Engineer: The target is a bacterial transcriptional regulator of the MerR family: MNVSEFSKHMGVNPHTVRYYDKLGLLDDVYRLPSGHRYFQEKDIAWFEFIQRLKGTGMPIEKIRIYAALRKEGKKTLASRQDMLKEHSAKLQQKIQIEQQHLVKLNDKINLYQCALDGKISLD

The starting binder is: SDAEEAIEELKRQRRKLERQSESISGEAKRKVDKLLDEVKDLLEELEKYLDGDMDEDEFADIMFDIHVKFEKMQELIDEARDEAFDEAMDN

A model of the two together, with the target as the first chain:
Amino acid sequence: MNVSEFSKHMGVNPHTVRYYDKLGLLDDVYRLPSGHRYFQEKDIAWFEFIQRLKGTGMPIEKIRIYAALRKEGKKTLASRQDMLKEHSAKLQQKIQIEQQHLVKLNDKINLYQCALDGKISLD
Amino acid sequence: SDAEEAIEELKRQRRKLERQSESISGEAKRKVDKLLDEVKDLLEELEKYLDGDMDEDEFADIMFDIHVKFEKMQELIDEARDEAFDEAMDN
């Protein structure tokens, strides 16, 4: 795939793909003899992974560091794992906030039900 | 062009965050408003690319800066909304 085809496939603007590549987020994109970028299945899988990290709230600066470590190969596996553990912990905190909000909402619903049943007054 | 579409997409994202910021107040609102102004200025810089006054490396650097600022704005808005939700449920 060329840049235009890859961008359409991933649902992003070609300038987004180019700036990702410029910033080092994309790893070893193949160059045709013409010098043009050629995107492969591995680039789709990697781009999807980046999009999932972004979608769960990982800052783009952290994703950039992760990508740089990945390029160094297996010797950075522990460092990359630590970054994902940190992100997982932050995501867990966001989930806990939503769970707490759900509990409070359910308590409010129960209070309204008590008022509708004539057990209390909400004046 | 692709560059025009990219700039327009960033402008849409800025407008979306601006609308979200209407539901918050206080210090968070002031910080988001400042970041919105900074992004507006950076979007005007990106227009130089369309005129040939900017190279692709500069364009990419400014795009990155805008995205970092968007992330900061979203974080401020989310925190303020969580606090407002807690306050509303406690009353």

Analyst: All structures and binding effects here are computed predictions, not measurements.

Engineer: How would F59W/F64Y change the binder's engagement with the target?

Analyst: It strengthens predicted engagement. Both positions lie in the binder's third helix. W59 rests against target H15, as the phenylalanine does. Y64 keeps a ring against target L23 and I60, reaches R64 and hydrogen-bonds to E61. Binder Y49 also gains a hydrogen bond to H15. Either mutation could be responsible, and this variant becomes the reference.

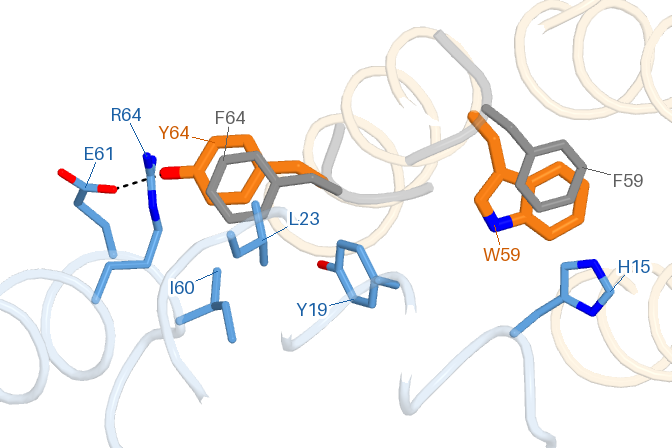
F59W/F64Y, with old side chains gray, new ones orange, and target H15, Y19, L23, I60, E61 and R64 blue. The close-ups each come from a single predicted structure, whose polar contacts are dashed; the text follows the consensus of the predictions, so the two can differ.

Engineer: Would V68I/E71L likely compromise the binder's hold?

Analyst: Yes, the predicted hold is far weaker. In the third helix, position 68 only grazes target I60 either way. Binder E71 lies against target P59 and I60 and hydrogen-bonds to the I60 backbone, whereas leucine keeps only the P59 contact. Its side chain cannot accept a hydrogen bond, which may explain the loss, though binder Y49 and Y64 lose their hydrogen bonds too. The reference stays.

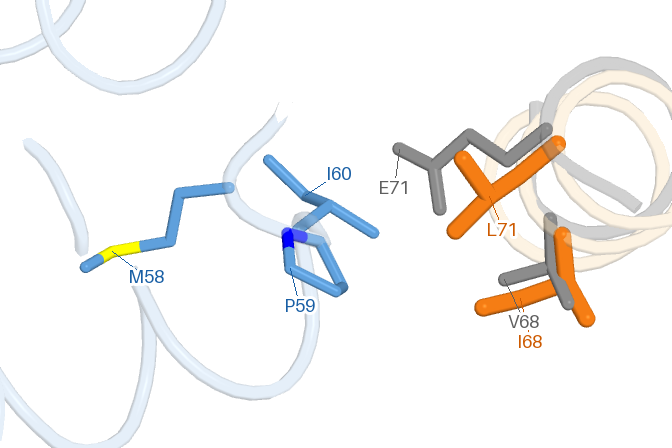
V68I/E71L beside target M58, P59 and I60.

Engineer: Is E5S/H67M harmful or helpful?

Analyst: Neither, in the prediction, so neither mutation is kept. Position 5, in the first helix, hardly reaches target N13 with either residue. In the third helix, M67 still leans on target Y19 but lacks the histidine's hydrogen bond to it. That bond seems dispensable, as does the one from binder Y49 to target H15, which also goes.

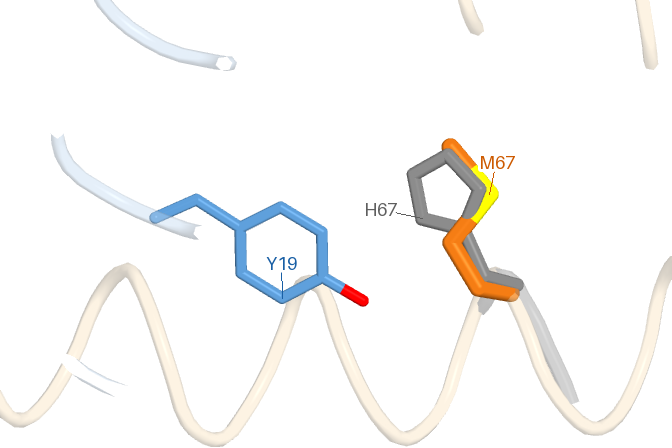
H67M beside target Y19.

Engineer: Say what A3L/E71R does to the interaction.

Analyst: It greatly loosens the modelled interaction, and the reference stands. L3, in the first helix, touches target H15 as alanine does. R71 keeps target P59 and forms a salt bridge with E61, but loses I60 and the backbone hydrogen bond. Arginine's side chain is a donor, so it probably cannot replace an acceptor here. Contacts around target N13 and H15 also shift, leaving the cause uncertain.

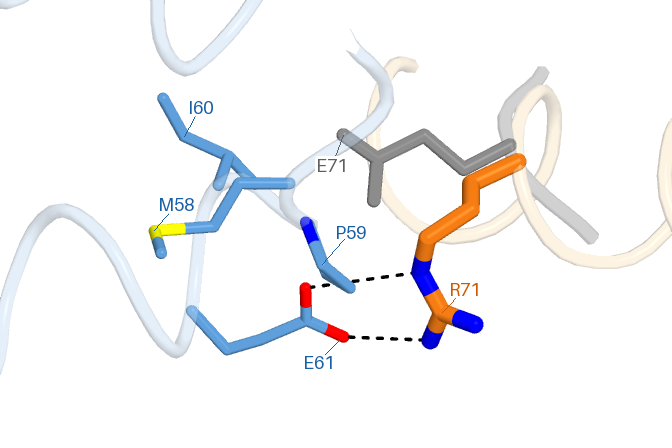
E71R with target M58, P59, I60 and E61.

Engineer: Does F85N/M89F render the binder less effective?

Analyst: Yes, it is predicted to bind less well, so it is set aside. Near the end of the third helix, F85 lies against target H101, which the smaller asparagine scarcely reaches. F89 adds target K108 to methionine's contacts with K104 and L105. Meanwhile binder D86 loses its hydrogen bond to H101, and binder D90 its salt bridge to K104. Those losses appear to outweigh the gains.

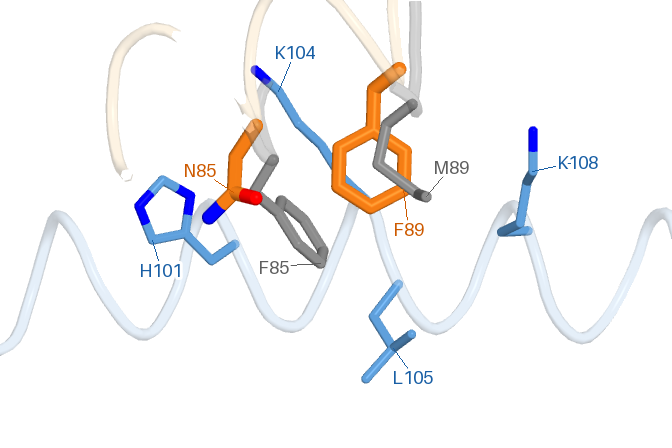
F85N/M89F with target H101, K104, L105 and K108.

Engineer: How's binding affected by Y64E/M89W?

Analyst: Very negatively, by prediction. Binder E64 keeps target L23 and pairs with the charge of target R64, but gives up the I60 contact and the hydrogen bond to E61. A carboxylate is probably a poor substitute for a ring on this partly nonpolar patch. W89 adds target K108, as F89 does, and its bulk may share the blame. The reference is unchanged.

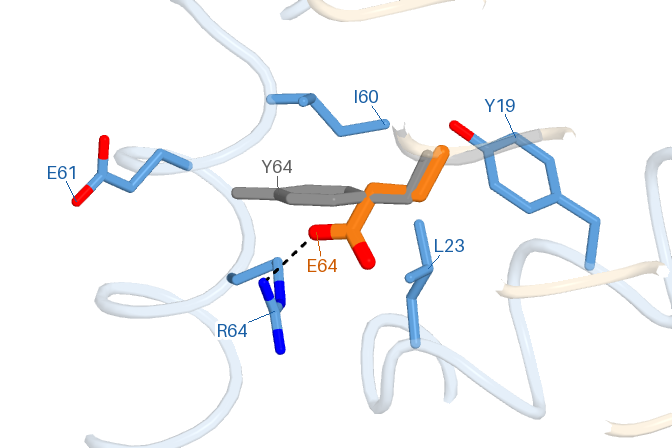
Y64E among target Y19, L23, I60, E61 and R64.

Engineer: How would A6R/M63S change engagement?

Analyst: It leaves computed engagement about the same and isn't carried forward. In the first helix, R6 settles against target N13 and H15, which alanine only skims. In the third, S63 still touches target Y19 despite being smaller than methionine, while binder H67 shifts from Y19 to target I60. The mutations may each be neutral, or they may cancel.

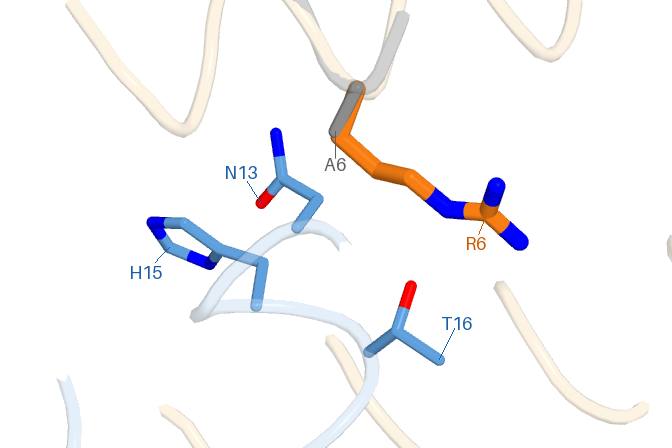
A6R near target N13, H15 and T16.

Engineer: Would A6L/D61P likely compromise the hold?

Analyst: Unlikely; the hold is predicted to tighten, and this becomes the reference. L6 fits against target N13 and H15. Binder L50 replaces Y49 against H15, and binder W59 extends to target R18 and Y19, suggesting a snugger nonpolar fit. Binder position 61 makes no consistent contact before or after, but proline could bend the third helix, so leucine cannot take sole credit.

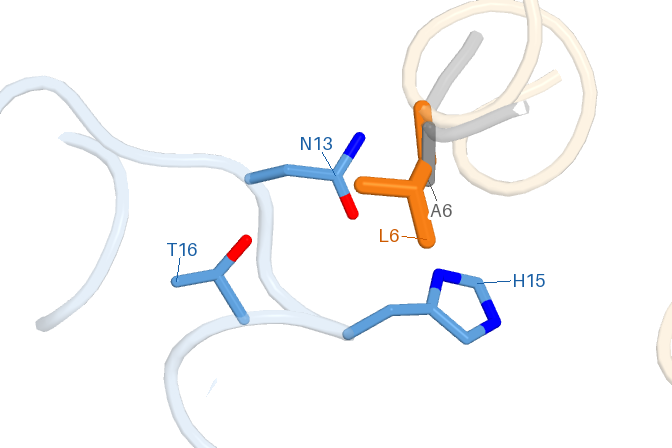
A6L near target N13, H15 and T16.

Engineer: Is W59Q/F85N harmful or helpful?

Analyst: Harmful, the prediction suggests, so the reference stays. Q59 touches and hydrogen-bonds to target H15 but loses tryptophan's reach to R18 and Y19. N85 keeps contact with target H101 and adds a hydrogen bond. New polar bonds apparently don't repay the loss of broad aromatic surfaces, though which ring matters more is unresolved.

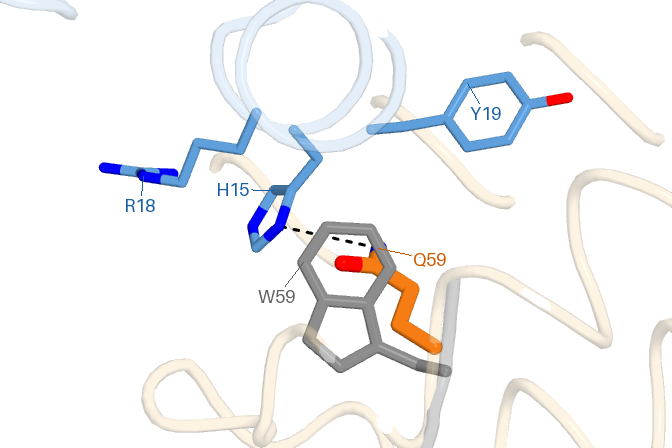
W59Q with target H15, R18 and Y19.

Engineer: Say what A60I/E71D does to the interaction.

Analyst: Nothing notable; the modelled interaction holds, and so does the reference. The isoleucine, in the third helix, adds target Y19 to alanine's contact with K22. D71 no longer nestles against target I60, yet retains the hydrogen bond to its backbone. That supports the idea that the carboxylate matters more than side-chain length.

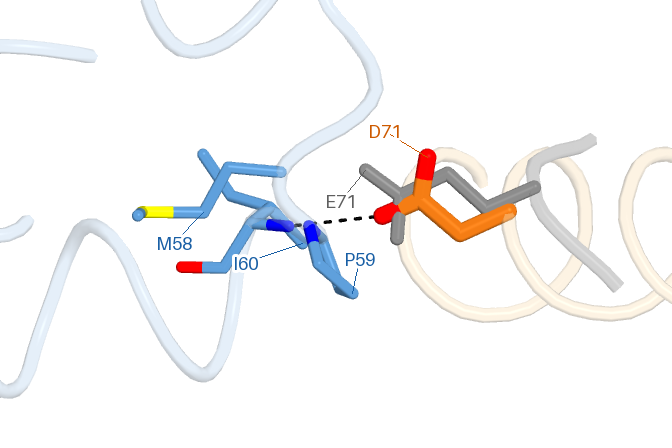
E71D beside target M58, P59 and I60.

Engineer: Does D2E/Y64F render the binder less effective?

Analyst: No, it is predicted to be about equally effective, and isn't adopted. E2, in the first helix, preserves aspartate's backbone hydrogen bond to target N13 and its contact with P14. F64 still covers target Y19, L23 and I60, and touches E61 without the hydrogen bond. The ring seems more important than its hydroxyl.

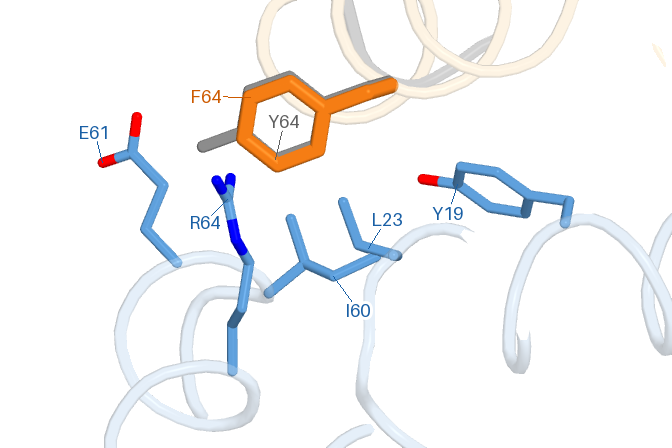
Y64F among target Y19, L23, I60, E61 and R64.

Engineer: How's binding affected by E71M/D86T?

Analyst: Negatively, in the prediction, so both are dropped. M71 leaves target P59 and I60 for G57, forfeiting the backbone hydrogen bond. Farther along the third helix, T86 merely touches target K104, where aspartate offers a salt bridge as well as a hydrogen bond to H101. Removing either acid could account for the decline.

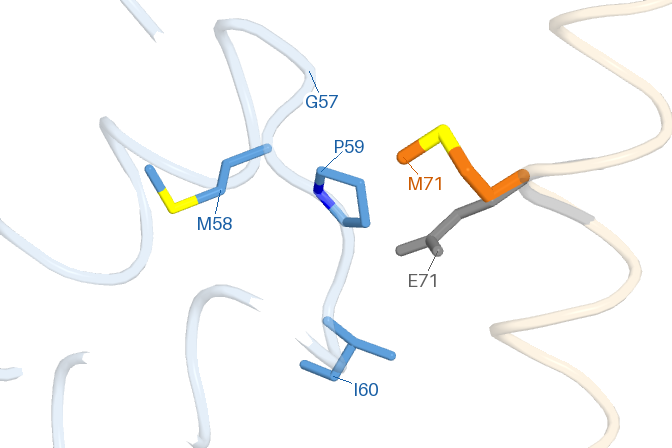
E71M with target G57, M58, P59 and I60.

Engineer: How would E71D/D82L change engagement?

Analyst: Expected engagement is essentially unchanged, and the reference remains. D71 again keeps the bond to the target's I60 backbone. L82, in the third helix, removes a negative charge near target E98 and touches I97 as well as H101. That looks favorable but brings no net gain, perhaps because D71 covers less of I60.

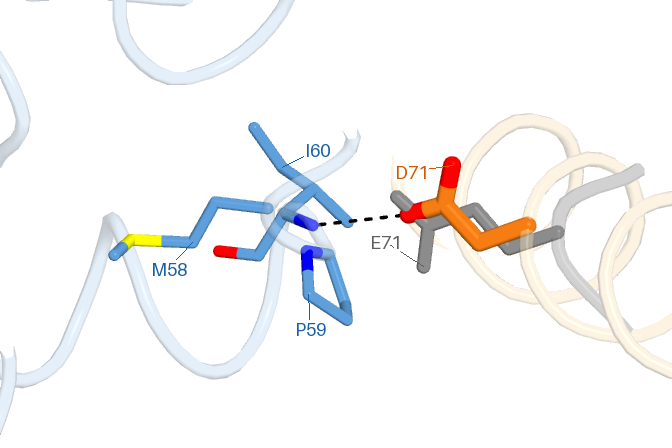
E71D with target M58, P59 and I60.

Engineer: Would Y64R/D82G likely compromise the hold?

Analyst: Yes, the predicted hold weakens, so neither is kept. The binder's new arginine retains target Y19 and L23 and forms a salt bridge with E61, but loses I60, as glutamate does at this position. G82 nearly lets go of target H101, and glycine may also destabilize the helix. Both mutations could contribute.

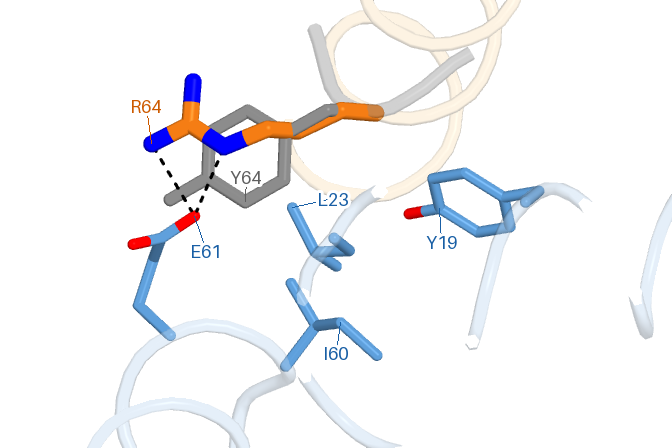
Y64R among target Y19, L23, I60 and E61.

Engineer: Is L6V/Y64F harmful or helpful?

Analyst: Harmful, as modelled, and the reference stands. V6 still meets target N13 and H15, but binder Y49 takes over from L50 against H15. F64 loses target Y19 and the hydrogen bond to E61. Since Y64F is tolerated alongside D2E, suspicion falls on valine, which is shorter than leucine and less suited to a helix.

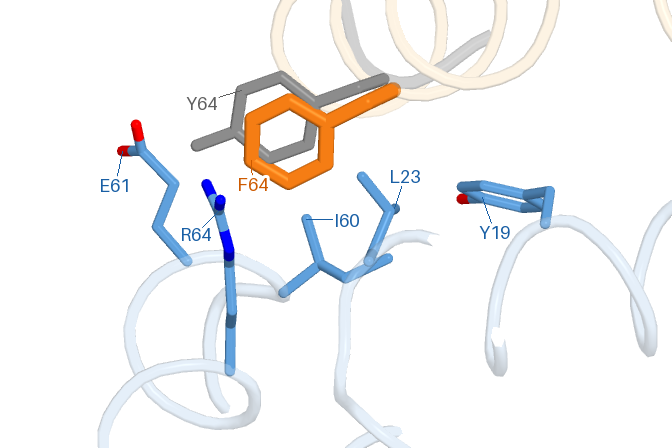
Y64F with target Y19, L23, I60, E61 and R64.

Engineer: Say what A3N/A60V does to the interaction.

Analyst: It tightens the predicted interaction, making this variant the reference. N3 hydrogen-bonds to target H15, which alanine only brushes. V60 keeps target K22 and adds nonpolar contact with Y19. Isoleucine makes the same contacts in a neutral variant, which hints that N3 matters, but neither mutation is tested alone.

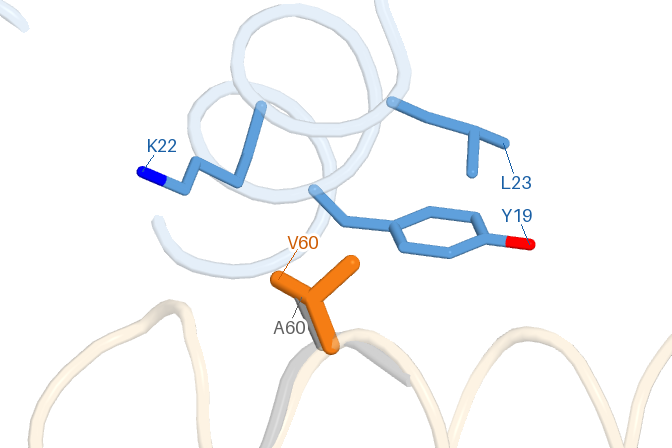
A60V beside target Y19, K22 and L23.

Engineer: Does D2I/E56D render the binder less effective?

Analyst: Yes, predicted binding is weaker, so the reference stays. I2 moves to target H15, abandoning P14 and the backbone hydrogen bond to N13, while binder L6, L50 and W59 all lose H15. Early in the third helix, E56 lies along target R18 and K22 and forms a salt bridge with R37; the shorter D56 only grazes R18. Lost reach and disturbed packing are both plausible causes.

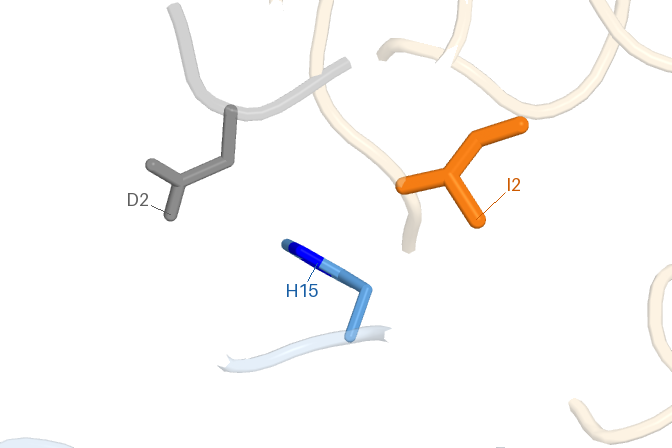
D2I near target H15, with the old binder laid onto the new pose.

Engineer: Which design is best overall?

Analyst: The one carrying A3N/A6L/W59 in place of F59, together with A60V/D61P/F64Y, is predicted to bind far better than the start, with a confidently modelled interface: SDNEELIEELKRQRRKLERQSESISGEAKRKVDKLLDEVKDLLEELEKYLDGDMDEDEWVPIMYDIHVKFEKMQELIDEARDEAFDEAMDN

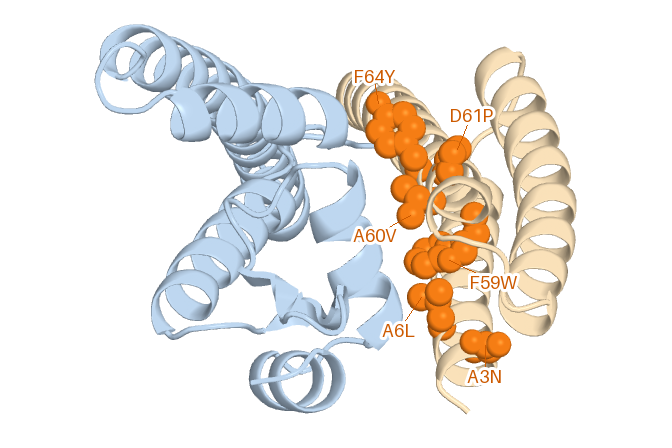
The final complex, with the target pale blue, the binder pale orange and the side chains that differ from the start as orange spheres.

Engineer: What does this target want from a binder?

Analyst: The predictions favor surrounding target H15 with the binder's nonpolar L6, L50 and W59, plus a hydrogen-bonding N3. Along the third helix, they favor valine at 60 against target Y19 and K22, an aromatic ring at 64 over target L23 and I60, and, most consistently, a carboxylate at 71 for the I60 backbone. At the edges, they favor keeping an acid at binder position 2, E56 for target R37, F85 and M89 against the target's H101 to L105 stretch, and D86 and D90 for its K104.

Because the mutations come in pairs, these preferences are inferences. The predictions disfavor nonpolar or positive residues at binder position 71, charges at 64, amides replacing the rings at 59 and 85, and possibly aromatics at 89, valine at 6 or a shorter acid at 56.